# Designing a nanobody against YukD

The target was YukD, a Type VII secretion system (Wss) protein from Paenibacillus.

Target sequence: MNYTVVTVIAMPSGKEFDLELPSDLPLQQLSPALLASVGDEIPEEAEPALRLSVSEYGLSWSDIDPGLTLQEAGVVDGMFMRVERV

Starting nanobody, numbered sequentially along the chain: EVQLVESGGGLVQAGDSLRLSCTASGRTSSDYSMAWFRQAPGKEREFVSVIRSSGGRTDYADSVRGRFSISADSAKNTVYLQMNSLKPEDTAVYYCAVILAFIRGRGRHGFIVEHWGQGTQVTVSS

Computed backbone of the complex, before any changes:
Amino acid sequence: MNYTVVTVIAMPSGKEFDLELPSDLPLQQLSPALLASVGDEIPEEAEPALRLSVSEYGLSWSDIDPGLTLQEAGVVDGMFMRVERV
Amino acid sequence: EVQLVESGGGLVQAGDSLRLSCTASGRTSSDYSMAWFRQAPGKEREFVSVIRSSGGRTDYADSVRGRFSISADSAKNTVYLQMNSLKPEDTAVYYCAVILAFIRGRGRHGFIVEHWGQGTQVTVSS
Repeated sequence: MNYTVVTVIAMPSGKEFDLELPSDLPLQQLSPALLASVGDEIPEEAEPALRLSVSEYGLSWSDIDPGLTLQEAGVVDGMFMRVERV
Repeated sequence: EVQLVESGGGLVQAGDSLRLSCTASGRTSSDYSMAWFRQAPGKEREFVSVIRSSGGRTDYADSVRGRFSISADSAKNTVYLQMNSLKPEDTAVYYCAVILAFIRGRGRHGFIVEHWGQGTQVTVSS
């Protein structure tokens, strides 16, 4: 299992977390880690929908399909990811 | 869905050894990082040991370093915890965990657990 270091930005709070995320798992499978960054310590039992976008430098953002892996989405160490509950 | 089954717990005397096993089952083909945690009665669950999926790197809580050894057999989706020189303070329910992600720069809570096992009791009498 390869890991990618990503700065995850919880929206709307803007709170940032440095995570080591599996690069070979679909982003939808990573939702517990992503939910930990946007919510309380204990996630709700229902699976909320997430909007995910990525940025190389924090200036321009591209929405990404949660069915992709970080590797398939071209996410490399040091990139940013915004996570928002919808 | 991943399921974890621990085994190998029991009652032993101080100074004895035990080996715990944890077998993972599920649909994912990924090699997960695996960890052991423990919880004594009335205390918070605490980290014991982790083995990383990539490279097999291991780490241990200071309280068990040098006495416990974590290893894995990826062909069997099984992780082991060899516990030597057991002490009464090692008495706890031991939980296997699949680690989804790591939080960098976090102390005791630097792990995001995807799945917990049921736990296996280890009791060490003096």

All structures and binding effects described here were computed by a predictive model, not measured in a laboratory.

## Step 1: L100F

Relative to the starting design, the first template, L100F made the predicted interaction far weaker. Leu100, in the binder's CDR3 loop, had rested against Leu30 and Ala33 on a target helix. With phenylalanine there, the binder could not be placed reliably, perhaps because the rigid ring was too bulky for that spot.

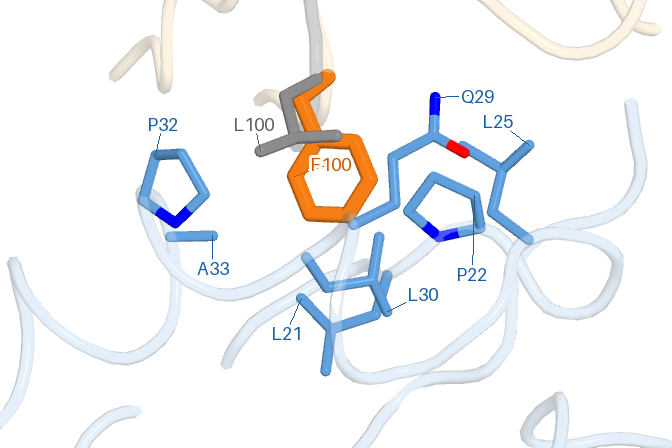
L100F overlaid on the template's pose, with the old side chain gray, the new one orange, and target residues including Leu30 and Ala33 blue. Only one of the repeated predictions is pictured each time, with dashes for its possible hydrogen bonds; the discussion ignores those that don't recur across predictions.

## Step 2: S30I

The S30I variant was predicted to bind about as tightly as the template, and was not kept. Ser30 in CDR1 had only grazed the target's Met1 and Leu25, and isoleucine found no lasting partner. The added hydrophobic surface apparently had nothing to cover.

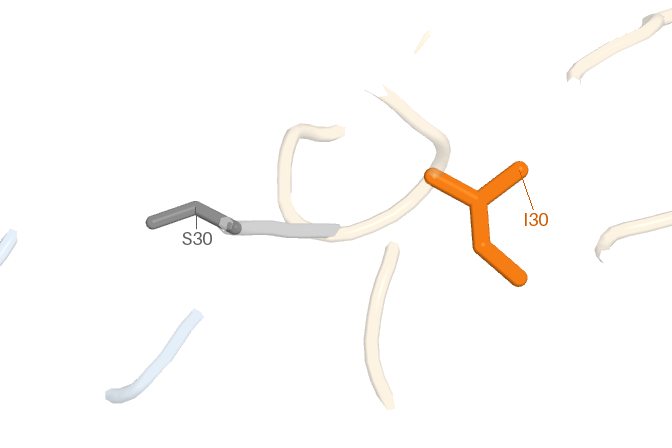
S30I with the old binder overlaid on the new pose and no target residue near enough to draw.

## Step 3: A101I

With A101I in place, the binder outperformed the template in the prediction and took its place. Ala101 in CDR3 had scarcely reached the target, whereas isoleucine packed against its strand residues Leu19 and Leu21 and helix residue Ala33. The larger, branched side chain probably filled a hydrophobic gap between strand and helix.

Elsewhere, the backbones of binder Asp31 and Ile99 gained hydrogen bonds to target Met1 and Tyr3, respectively, and binder Leu100 reached target Pro22. Binder Ser33 lost its hydrogen bond to Tyr3.

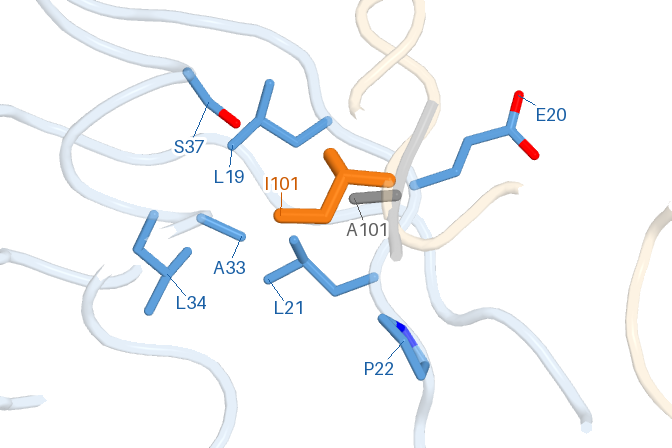
A101I among target residues including Leu19, Leu21, Ala33 and Leu34.

## Step 4: S54Q and I103M

Together, S54Q and I103M made the modelled interaction much weaker than the new template's. Ser54 in CDR2 had brushed target Asn2, while Ile103 in CDR3 had leaned on target Leu19 and Ser37. No dependable complex emerged. Both new side chains were longer and more flexible, and either could have spoiled the fit.

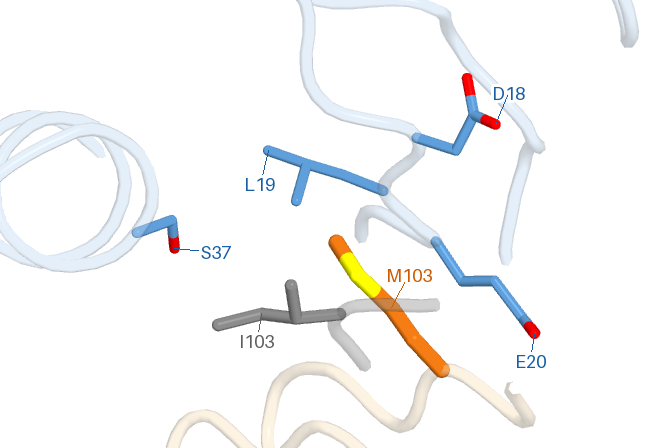
I103M overlaid on the template's pose, near target Leu19 and Ser37.

## Step 5: S33D and G110E

The variant carrying S33D and G110E was computed to bind more tightly than the template, so both replacements were carried forward. In CDR1, Ser33 had packed against target Tyr3, while Asp33 only skimmed that residue and Met1. Position 110 in CDR3 had no stable contact before or after.

The backbone of binder Leu100 gained a hydrogen bond to Tyr3, which may have helped. The contacts of the two acidic residues themselves did not explain the improvement.

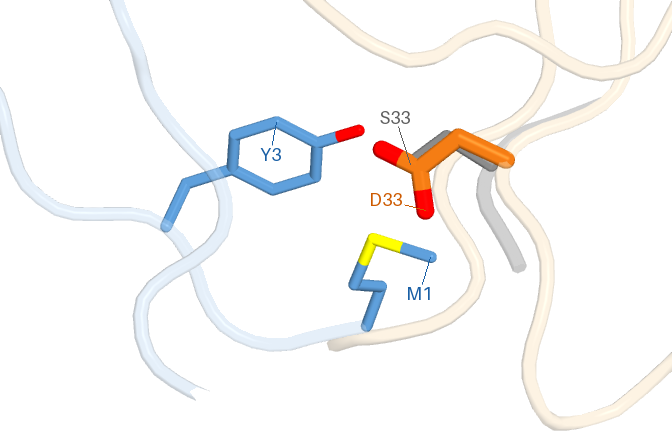
S33D beside target Met1 and Tyr3.

## Step 6: F102Y and I112V

With F102Y and I112V, both in CDR3, the binder beat the template in the prediction and became the new one. Like phenylalanine, Tyr102 lay against target Tyr3 and Glu20 and shared a backbone hydrogen bond with Glu20. The smaller Val112 still covered Ala33, Ala36 and Ser37 on the target helix.

Binder Tyr32 picked up a contact with target Met1. Since the replaced positions kept their partners, it was unclear whether the added hydroxyl, the trimmed side chain or both mattered.

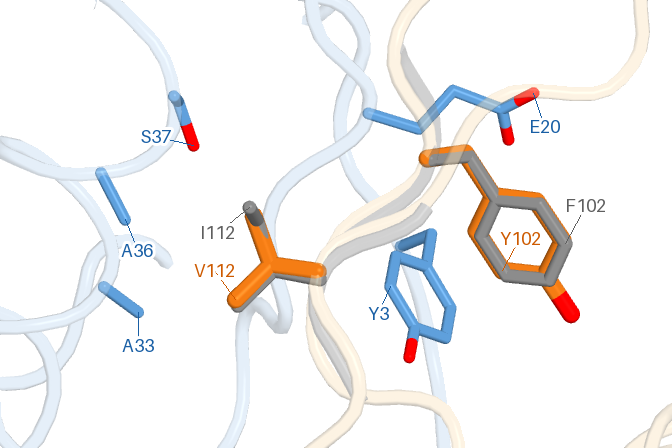
F102Y and I112V with target Tyr3, Glu20, Ala33, Ala36 and Ser37.

## Step 7: R52K and Y102P

Compared with the template, R52K and Y102P greatly weakened the predicted interaction. Arg52 in CDR2 had formed a salt bridge with target Glu20, the backbone partner of binder Tyr102. The variant had no convincing binding arrangement. Lysine kept the positive charge, but proline lacked both an aromatic ring and a backbone hydrogen to donate, making it the likelier, though unproven, cause.

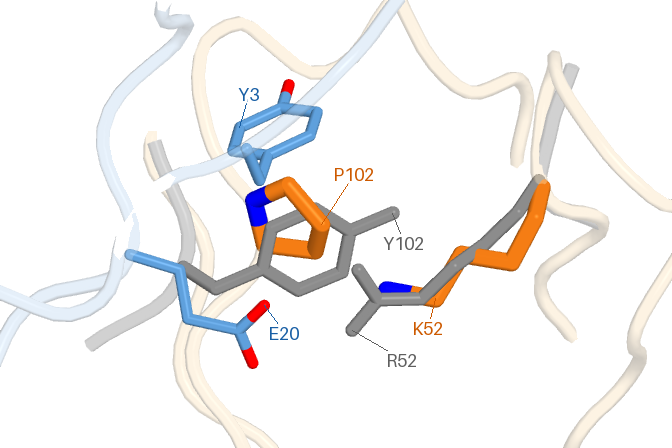
Y102P and R52K overlaid on the template's pose, beside target Tyr3 and Glu20.

## Step 8: I99M

The I99M variant was expected to bind far less tightly than the template. Ile99 in CDR3 had hydrogen-bonded to target Tyr3 through its backbone, but methionine held no steady contact. Although binder Asp33 now packed against Tyr3, Leu100 lost its bond to that residue, and binder Ile101 and Val112 lost target Leu34 and Ser37, respectively. Isoleucine, branched close to the backbone, may have been holding the loop in shape.

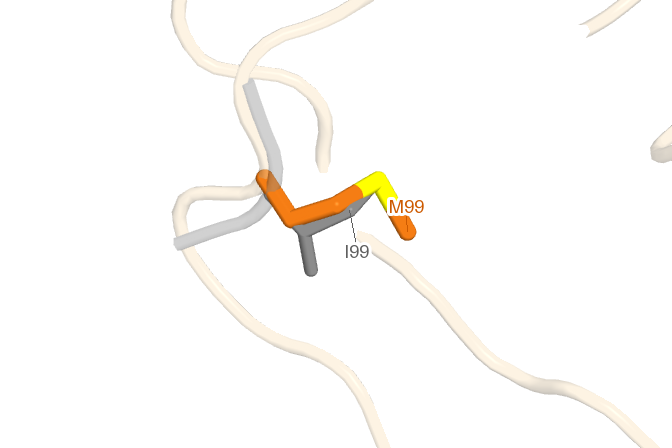
I99M with the old binder overlaid on the new pose and no target residue within drawing range.

## Step 9: D33Y and I101L

With D33Y and I101L in place, the modelled binder fell far short of the template. Asp33 had made only glancing contacts, while Ile101 had nestled among target Leu19, Leu21, Ala33 and Leu34. The variant's placement was uncertain. Leucine's different branching might have fitted that hollow poorly, or tyrosine might have crowded the target's N-terminus.

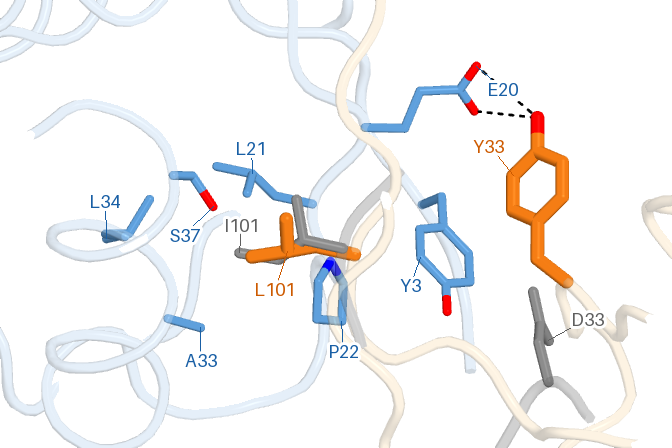
I101L and D33Y with target residues including Tyr3, Leu21, Ala33 and Leu34.

## Step 10: D31S and Y102R

D31S and Y102R left the computed interaction far weaker than the template's. In CDR1, Ser31 made a backbone hydrogen bond with target Met1, which Asp31 had only brushed in the template. Arg102 kept the backbone bond and packing with target Glu20 but gave up target Tyr3. Binder Asp33 settled against Tyr3, while Leu100 lost its bond to it. The losses around Tyr3 plausibly outweighed the gains.

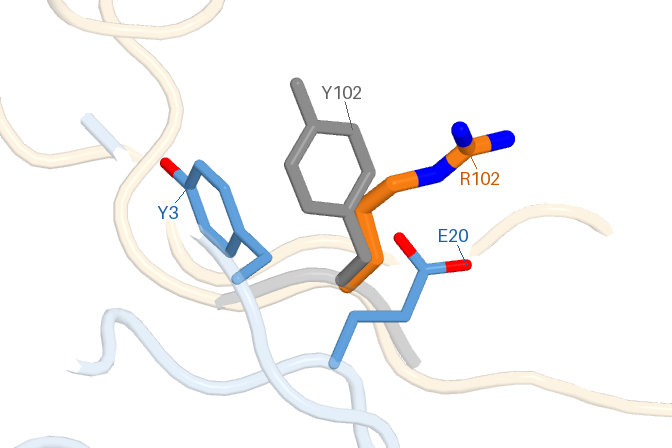
Y102R beside target Tyr3 and Glu20.

## Step 11: I99F

The complex with the I99F variant was predicted to be much looser than the template's. As with methionine, binder positions 99 and 100 both lost their backbone hydrogen bonds to target Tyr3. Binder Tyr32 also left target Met1, though binder Arg52 gained packing against Tyr3. This again suggested that the loop depended on isoleucine's shape, and that hydrophobicity was not enough.

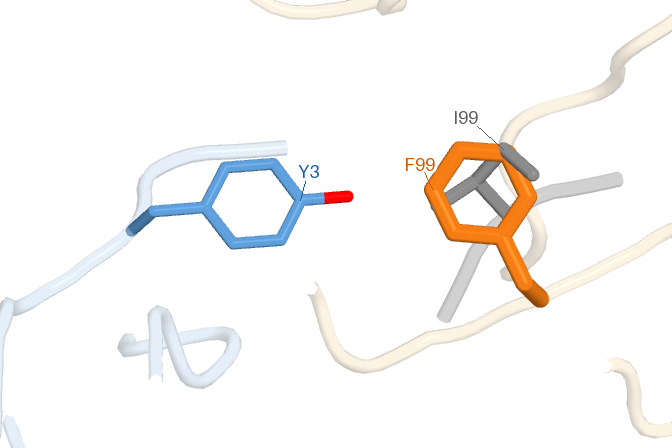
I99F near target Tyr3.

## Step 12: Y32M and D33V

Carrying Y32M and D33V, the binder badly underperformed the template in the prediction. In CDR1, Tyr32 had rested on target Met1, and Asp33 had lightly touched Met1 and Tyr3. No reliable complex was found once both were nonpolar, so the contacts could not show which replacement did the harm.

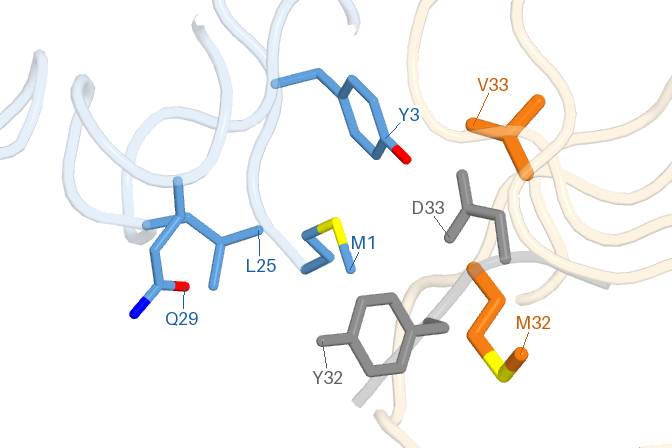
D33V and Y32M with target Met1, Tyr3, Leu25 and Gln29.

## Step 13: Y102R

On its own, Y102R made the predicted interaction far weaker than the template's. Tyrosine had spanned target Tyr3 and Glu20, whereas the arginine variant found no well-defined placement. This replacement therefore did not need D31S to cause a large drop, possibly because a flexible, charged chain was a poor substitute for a flat ring.

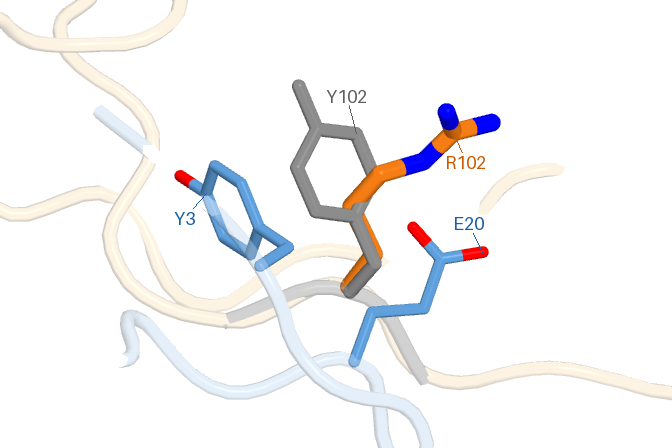
The single replacement Y102R with target Tyr3 and Glu20.

## Step 14: I103L

The I103L variant was modelled as binding less tightly than the template. Both side chains at this CDR3 position packed against target Leu19, so the contacts did not explain the decline. Isoleucine's preference for an extended backbone may have suited a segment running alongside a target strand.

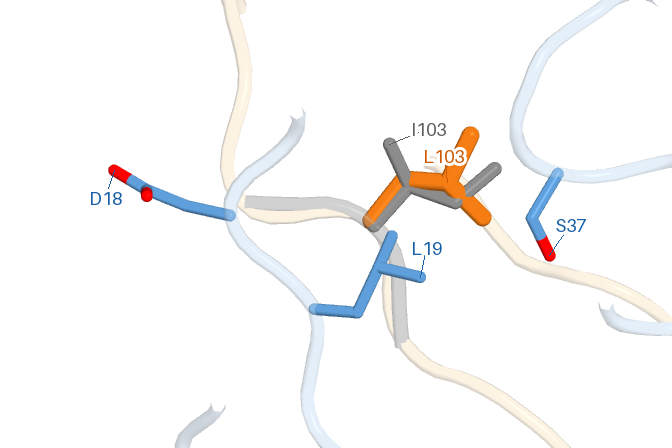
I103L beside target Asp18, Leu19 and Ser37.

## Step 15: Y102K

With Y102K in place, the binder trailed the template by a wide margin in predicted binding. Lysine kept the packing against target Tyr3 and Glu20 and the backbone bond with Glu20, and even added a salt bridge to it. However, binder Ser53 lost a hydrogen bond to the backbone of target Met1, and binder Leu100 lost its bond to Tyr3. The aromatic ring may have positioned the wider interface in a way that a charge pair could not.

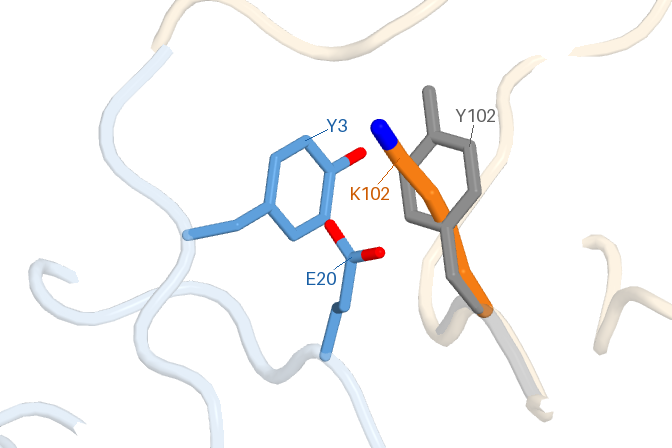
Y102K beside target Tyr3 and Glu20.

## Step 16: I101V and R104S

Relative to the template, I101V and R104S sharply weakened the computed interaction. Ile101 had occupied the target's hydrophobic hollow, while Arg104, also in CDR3, had lain across target Val5, Asp18 and Glu20 and paired its backbone with that of Asp18. The variant could not be positioned with confidence. Both replacements shortened side chains and probably removed useful packing, but their effects were not separated.

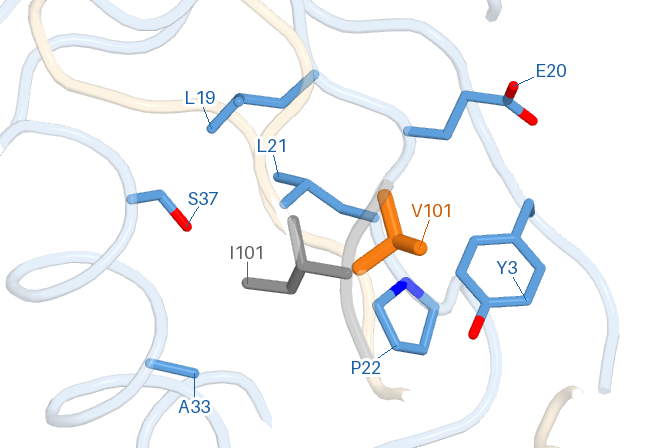
I101V overlaid on the template's pose, near target Leu19, Leu21 and Ala33.

## The resulting design

The best design came from step 6 and carried S33D, A101I, F102Y, G110E and I112V. It was predicted to bind far better than the starting nanobody, with a confidently modelled interface.

Final sequence: EVQLVESGGGLVQAGDSLRLSCTASGRTSSDYDMAWFRQAPGKEREFVSVIRSSGGRTDYADSVRGRFSISADSAKNTVYLQMNSLKPEDTAVYYCAVILIYIRGRGRHEFVVEHWGQGTQVTVSS

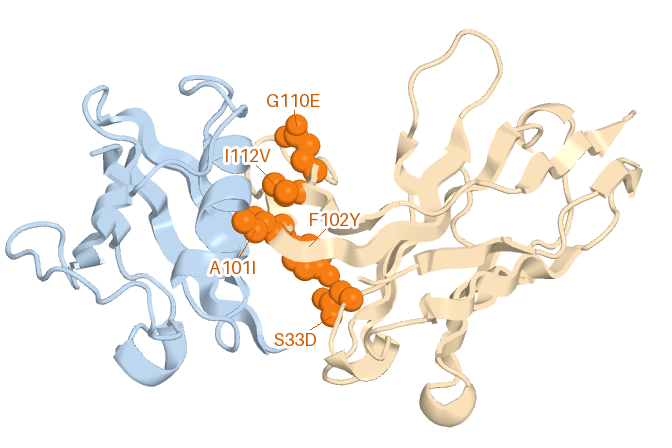
The final complex, with the target pale blue, the binder pale orange and side chains that differ from the start as orange spheres.

## What YukD wants from a binder

The predictions favored a CDR3 that ran along the target's strand, pairing the backbones of binder positions 102 and 104 with target Glu20 and Asp18, while aliphatic side chains covered the neighboring helix. Isoleucine at binder position 101, between strand and helix, was the only gain traced to a single replacement. Around it, the preferred residues were leucine at 100, isoleucine at 99 and 103, and an aromatic ring at 102.

The best design also kept Arg52 for its salt bridge to target Glu20, Arg104 across the strands and a compact valine at 112 against the helix. Its Tyr32, Ser53 and Ser54 held the target's N-terminus, although none of these six positions was tested alone.

The predictions argued against phenylalanine at binder position 100, methionine or phenylalanine at 99, and even leucine at 103. They also strongly disfavored trading the ring at 102 for a positive charge, however inviting the target's Glu20 looked.